Student: What surface does this minibinder cover? The target is dihydrolipoamide acyltransferase from Lactococcus.

Target sequence: MTEIKLGTTFSVSTIVDESNIASTVGSGLLPIFATPMMIAQMEKAASELLAPFLEKGQTSVGIKIDVSHDKASPIGATITTTAKIIAVDRRQVDFEVISKDEKSLIGKGFHSRFIIDSQKFLEKLK

Starting binder: GKFELDVDPDADDDTLLEVMKKAFEEFIEKNGGKDSKAGKEFLKMLENAEDYDEYELFFVFFLNFS

Co-folded model of the target and the binder:
């Protein structure tokens, strides 16, 4: 098993458009980047960061999110989200997550993922 | 926002699944039960899980209906 390295980071980006604004996803009435979509991007960054350290057949699921969304971003803004590994405890991995647009930090906080066997997990939820 | 599952870091996959199922049941109950709009949407997402990455399904659903 590859050792999970604290301080490792990974970033993903998206553009705010009609698919990811609050009025479309139902989280609000304004045409601004939706909070659930910011959080999904934070999860994506963390999951993709962790994946290379995992063994074949493993993945991770989110078990904690504790973030703030502090600024609105309009259609056309580029949102870059960075995850950083800050702790590892057995099957739990903790992350710091930060989202920014071109101008400033728009949201930040903490996220935790739990390492699982991917083949059986989703089947058992049914 | 804030959401957290109380999971022992030594938990196996079956234990984690039980914790998640309990959290799903509590979420549905808070949002009007399985026959409510939120409950129907959640059950529909579970039936169509291949339309979502497994790492996004859990949090996207909870945050849209929390």
């Amino acid at each position: 098993m590859t050792e999970i390295k604290l301080g490792t980071t990974f970033s993903v980006s998206t553009i705010v458009d009609e698919s990811n604004i609050a009025s479309t996803v139902g989280s609000g009435l304004l045409p601004i980047f939706a909070t659930p979509m910011m959080i999904a991007q934070m999860e994506k960054a963390a999951s993709e960061l962790l994946a290379p350290f995992l063994e074949k057949g493993q993945t991770s699921v989110g078990i904690k999110i504790d973030v703030s969304h502090d600024k609105a971003s309009p259609i056309g803004a580029t949102i870059t989200t960075t995850a950083k590994i800050i702790a590892v405890d057995r099957r739990q991995v903790d992350f710091e997550v930060i989202s920014k647009d071109e101008k400033s930090l728009i949201g930040k906080g903490f996220h935790s993922r739990f390492i699982i066997d991917s083949q059986k997990f989703l089947e058992k939820l049914k | 926002g804030k959401f957290e599952l109380d999971v022992d870091p030594d938990a196996d996959d079956d234990t984690l699944l039980e914790v998640m199922k309990k959290a799903f049941e509590e979420f549905i109950e808070k949002n009007g039960g399985k026959d409510s709009k939120a409950g129907k949407e959640f059950l529909k997402m579970l039936e169509n899980a291949e339309d979502y990455d497994e790492y996004e399904l859990f949090f996207v659903f909870f945050l849209n209906f929390s």

Tutor: It covers an exposed strand edge and a neighbouring hydrophobic patch. The binder's first strand pairs with target I63, I65 and V67, while its first helix lies across target F114, I116, F121 and L125. All structures and binding effects here are computed, with no experimental measurement behind them. Each round alters the parent sequence, meaning the best design so far.

Student: Round 1 makes D10E, A11V and F59Y. Binder D10 forms a salt bridge with target R90, A11's backbone hydrogen-bonds to target R91, and F59 rests on target G62. What happens?

Tutor: Predicted affinity decreases. The variant has no reliable placement on the target, so contacts cannot show which change is responsible.

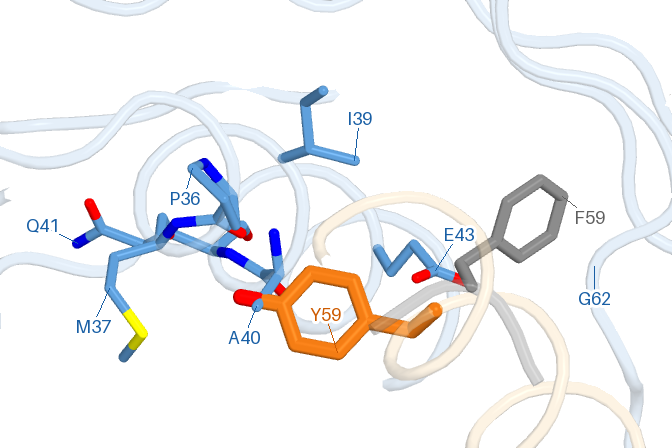
F59Y, overlaid on the parent's pose near target M37, E43 and G62, with the old side chain gray, the new one orange and target residues blue. Only one of the repeated predictions is pictured each time, with dashes for its possible hydrogen bonds; some don't hold up in repeat predictions, and the text doesn't count them.

Student: Round 2 tries E4F and E54K. Binder E4 lies against target K64, while E54 has no lasting contact.

Tutor: The pair is predicted to weaken binding, and the pose is uncertain. Removing a negative charge beside a lysine may contribute.

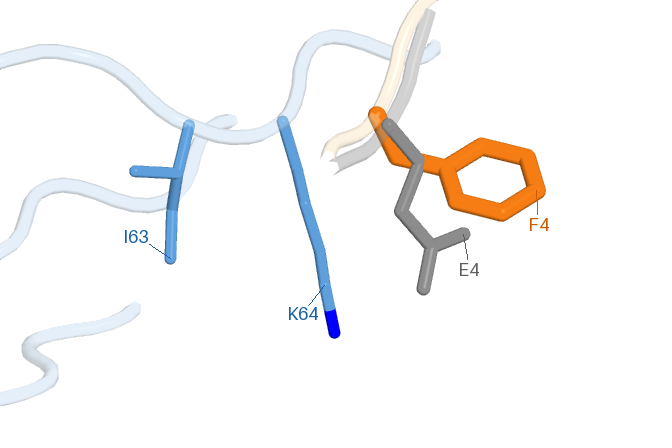
E4F beside target I63 and K64.

Student: What about D8P and Y52P in round 3? Binder D8 grazes target R90 and F114, and Y52 has no regular partner.

Tutor: Predicted affinity increases, making this the parent sequence. P52 nestles against target V61, I116 and L122, while P8 only brushes F114. Binder V7, A11 and M20 gain hydrophobic contacts, though D10 loses its salt bridge and P9 its backbone hydrogen bond. Proline may steady both the loop and the start of the third helix, but neither change can take sole credit.

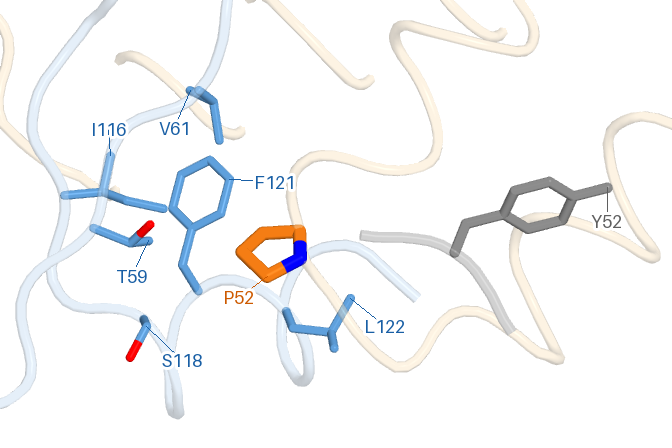
Y52P near target V61, I116 and L122, with the old binder overlaid on the new pose.

Student: Round 4 combines L16F, L17F and E56W. Binder L16 touches target F114 and F121, and L17 touches target F121, K124 and L125. Binder E56 sits near the like-charged target E43 and hydrogen-bonds to the backbone of G62.

Tutor: Together they are predicted to weaken binding. F16 adds target V61, I63 and I116, and W56 covers V61 through I63, but F17 keeps only K124. Binder D13 also loses its hold on target I116 and D117. The added bulk may shift the first helix.

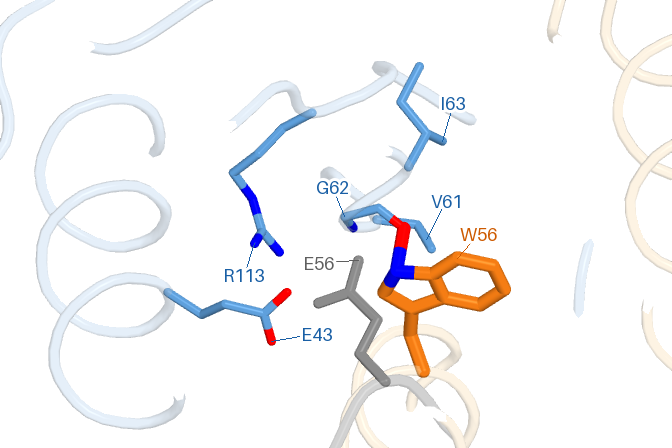
E56W with target E43, V61, G62 and I63.

Student: Round 5 pairs L17F with Y55I. Binder L17 lies on the target's terminal helix, and Y55 hydrogen-bonds to the backbone of target G62.

Tutor: Here predicted affinity decreases. F17 keeps the leucine's partners and I55 reaches target L125, but the tyrosine's hydrogen bond disappears, as does one from binder K21 to target K124. The new packing perhaps fails to repay those losses.

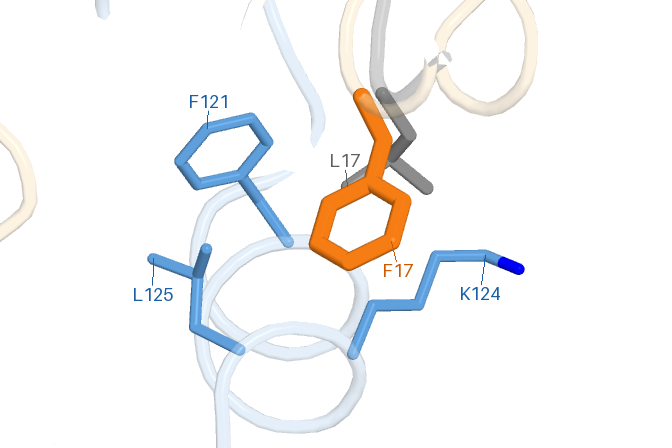
L17F against target F121, K124 and L125.

Student: Round 6 takes L16F and E56W, replacing the leucine on target F114 and F121 and the glutamate beside target E43.

Tutor: This is predicted to weaken binding. F16 again spreads over the hydrophobic patch, and W56 hydrogen-bonds to target E43 while lying along G62 through I65. Binder P52 loses target V61, but otherwise the contacts look favorable and don't explain the result.

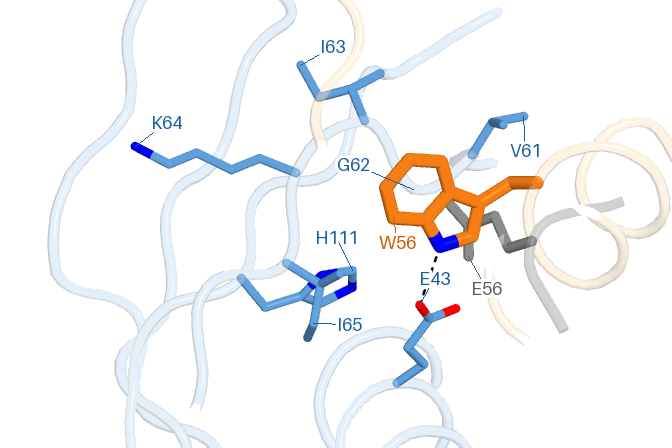
E56W alongside target E43 and the strand from V61 to I65.

Student: In round 7, the changes are D51I and P52L. Binder D51 skims target L122, and P52 sits on target V61, I116 and L122.

Tutor: Predicted affinity decreases sharply, and no dependable pose emerges. Aspartate followed by proline often initiates a helix, so replacing both might unsettle the binder's third helix.

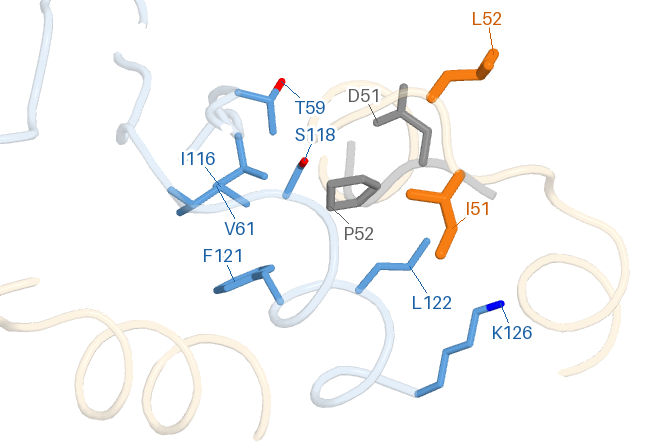
P52L and D51I, overlaid on the parent's pose near target V61, I116 and L122.

Student: How does round 8 fare, with P8Y, E47Q and A49L? Binder P8 brushes target F114, while the backbones of E47 and A49 hydrogen-bond to target K126.

Tutor: It is predicted to weaken binding greatly. The placement is unreliable, so disruption of the loops by larger side chains is only a guess.

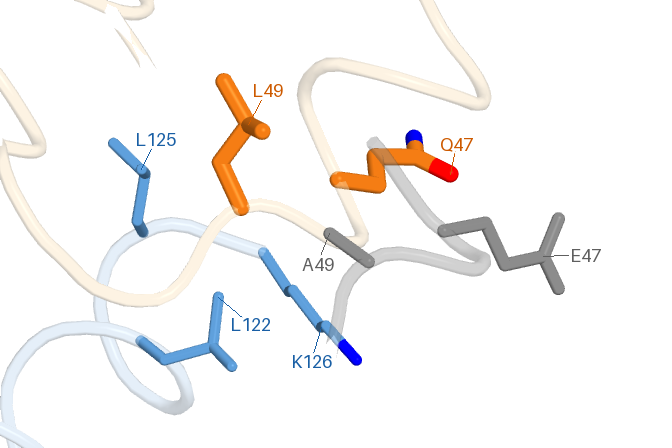
A49L and E47Q, overlaid on the parent's pose near target L122, L125 and K126.

Student: Round 9 brings L46F and L57F. These leucines touch target L125 and A40, respectively.

Tutor: There is a large decrease in predicted affinity, with no trustworthy pose. One or both sites may lack room for a rigid ring.

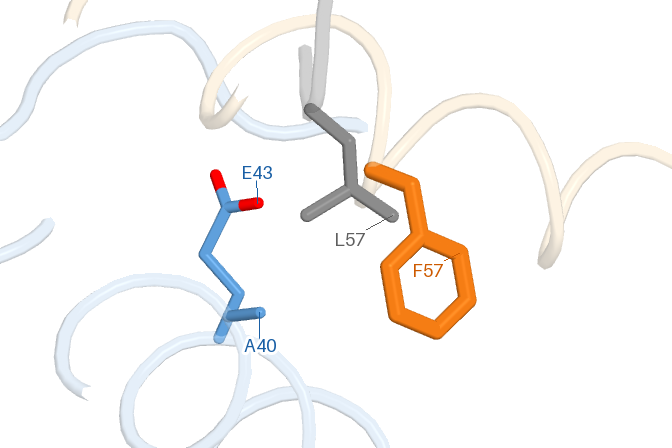
L57F near target A40 and E43.

Student: Round 10 makes P8D and E56P. Binder P8 is at the edge of target F114, and E56 contacts target E43 and G62.

Tutor: Predicted affinity decreases. P56 holds no steady contact, and proline inside a helix probably distorts it. D8 grazes target R90 and F114. Binder E4 and D10 gain salt bridges, but V7 and A11 lose the packing they acquired in round 3.

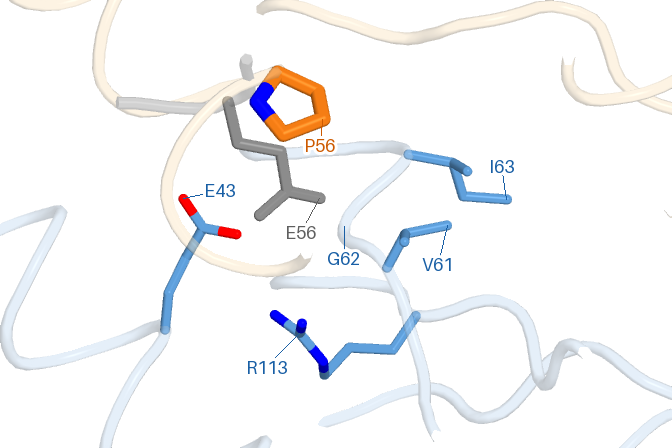
E56P near target E43, G62 and R113.

Student: And I28V with E56H, in round 11? Binder I28 has no stable target contact, while E56 has its hydrogen bond to target G62.

Tutor: They are predicted to weaken binding, and the pose is too uncertain to say why. The round 3 design remains the parent sequence.

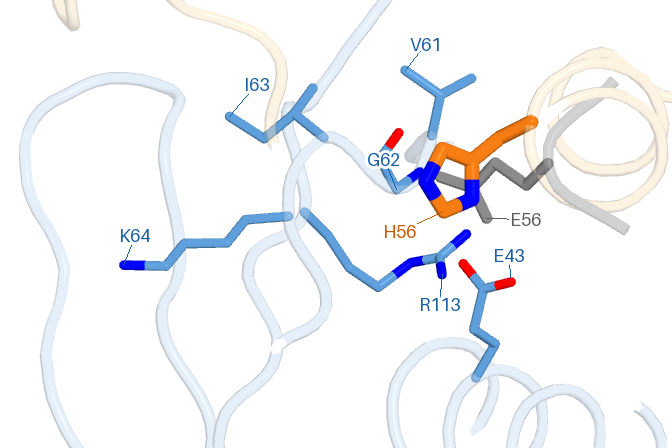
E56H near target E43, G62 and K64.

Student: Round 12 combines L16F, Y55I and E56W. Binder L16 touches target F114 and F121, while Y55 and E56 both hydrogen-bond to target G62.

Tutor: Predicted affinity increases, and all three changes are carried forward. F16 spans target V61, I63, F114, I116 and F121, and I55 meets target L122 and L125. W56 lies along target G62 through I65 and hydrogen-bonds to E43, replacing a likely charge repulsion. Binder E4 gains a salt bridge with target K64.

Only Y55I separates this from round 6, so it makes the difference in this setting, although it was part of a losing pair in round 5. Perhaps the smaller isoleucine leaves room for the new rings, which in turn cover the strand that the tyrosine has left.

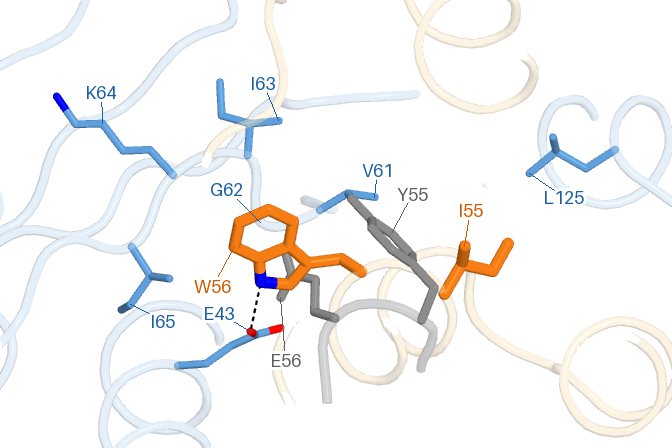
E56W and Y55I with target E43, G62, I65 and L125.

Student: Round 13 tries L17F and E25D. Binder L17 still touches target F121, K124 and L125, and E25 has no consistent partner.

Tutor: The pair is predicted to strengthen binding and joins the parent sequence. F17 keeps the same partners, and D25 stays off the target. Binder F24 regains target L125, and I55 reaches target F121. Since L17F appeared in losing variants in rounds 4 and 5, the ring may suit only the remodelled interface, though E25D could also be responsible.

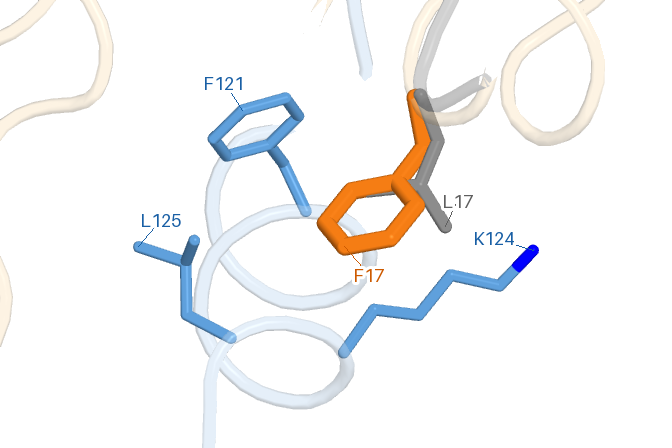
L17F among target F121, K124 and L125.

Student: Round 14 makes I28V and A38R, at positions with no persistent target contact.

Tutor: Predicted affinity decreases. Neither new residue engages the target, and binder F16 even gains target I63, so the contacts offer no explanation. The cost may lie in the binder's own fold.

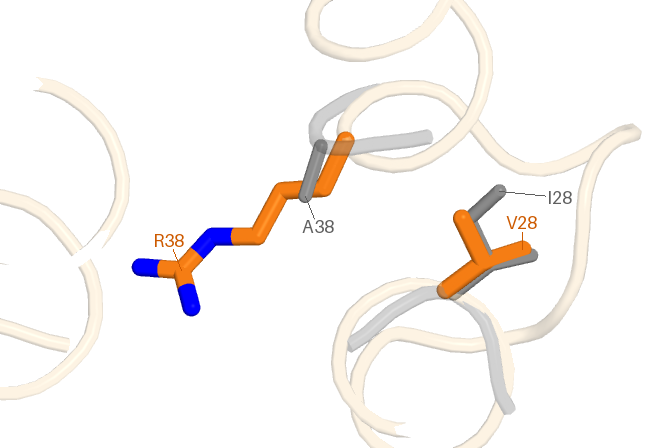
I28V and A38R, with no target residue near enough to draw.

Student: Round 15 has K21M and L63A. Neither binder residue steadily touches the target in this parent sequence.

Tutor: These changes are predicted to weaken binding. M21 reaches target L125 while binder F24 loses it, so the methionine may merely displace an existing contact. The alanine might also remove packing within the binder.

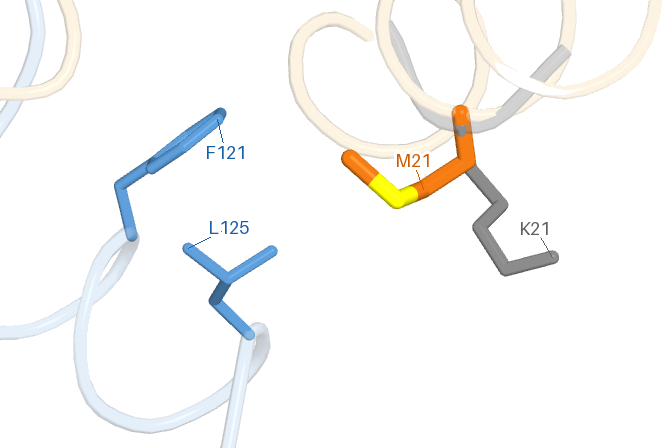
K21M near target F121 and L125.

Student: What of N48M and F58I in round 16? Both binder positions also lack a regular target partner.

Tutor: Predicted affinity decreases greatly. The new residues stay off the target, yet binder F24, D53 and W56 lose target L125, V61 and I65, respectively, while other contacts form. That suggests an indirect effect on how the helices sit.

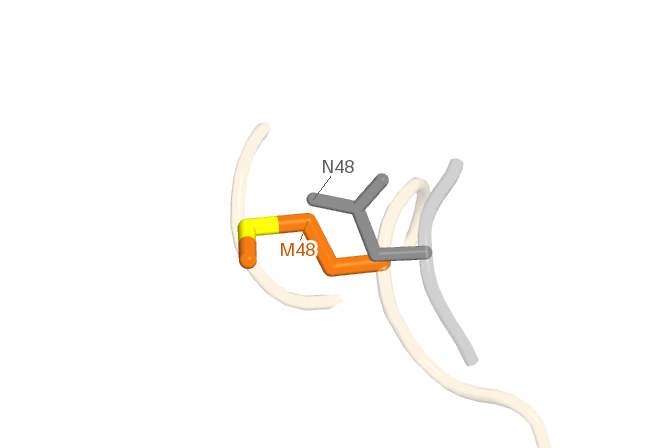
N48M, with no target residue within drawing range.

Student: Round 17 makes E4A, F16Y and F24Y. Binder E4 pairs with target K64, F16 sits among target V61, F114, I116 and F121, and F24 touches target L125.

Tutor: The set is predicted to weaken binding substantially. A4 still touches target K64 but cannot form the salt bridge, and Y24 leaves target L125. Y16 stays in the hydrophobic patch, where burying a hydroxyl is probably costly. Any of these could contribute.

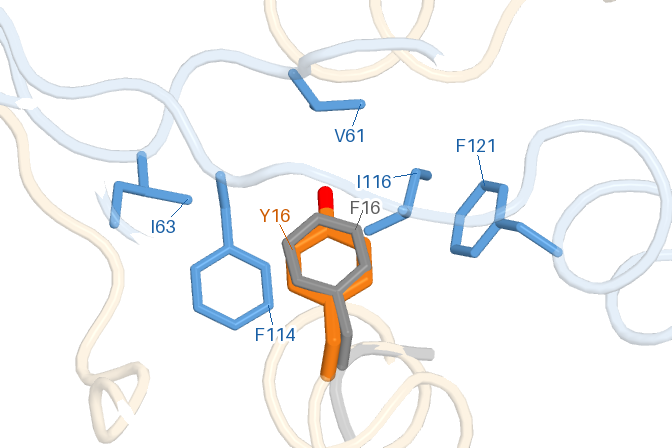
F16Y among target V61, I63, F114, I116 and F121.

Student: Which design is best overall?

Tutor: The round 13 design, whose predicted affinity is far above that of the start. It carries D8P, L16F, L17F, E25D, Y52P, Y55I and E56W.

Final binder: GKFELDVPPDADDDTFFEVMKKAFDEFIEKNGGKDSKAGKEFLKMLENAEDPDEIWLFFVFFLNFS

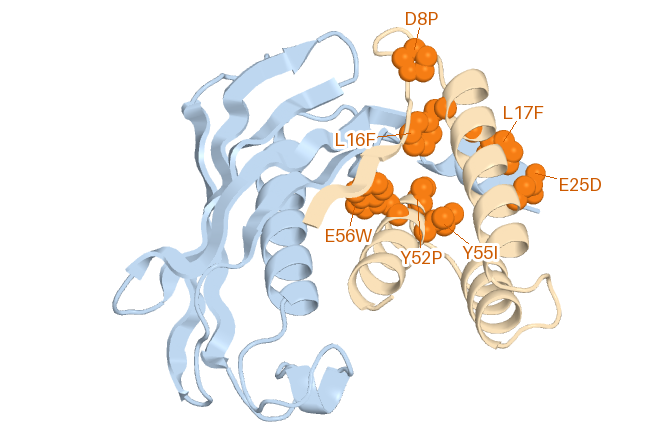
The final complex, with the target pale blue, the binder pale orange and side chains that differ from the start as orange spheres.

Student: So what does this target want from a binder?

Tutor: The predictions favor backbone pairing from binder G1, F3 and L5 to target V67, I65 and I63, next to a closely fitted hydrophobic face. On that face, binder F16 covers target V61, F114, I116 and F121, while binder F17, M20, F24, L46 and I55 gather around target F121 and L125.

In the third helix, they favor proline at 52, a compact hydrophobic residue at 55 and tryptophan at 56, whose ring can both cover the target strand and donate a hydrogen bond to E43. Positions 16, 55 and 56 are best chosen together. Around the rim, the favored design keeps acidic E4, D13, D14 and D53 opposite target K64, R91, K124 and R113, respectively.

The predictions disfavor variants that replace binder D51 and P52, put rings at 46 and 57, or add hydroxyls at 16 and 24 while removing the charge at 4, although these changes came in groups and their separate costs are unknown. Binder positions away from the target, such as 48 and 58, also deserve care, and extra contacts alone do not ensure higher predicted affinity.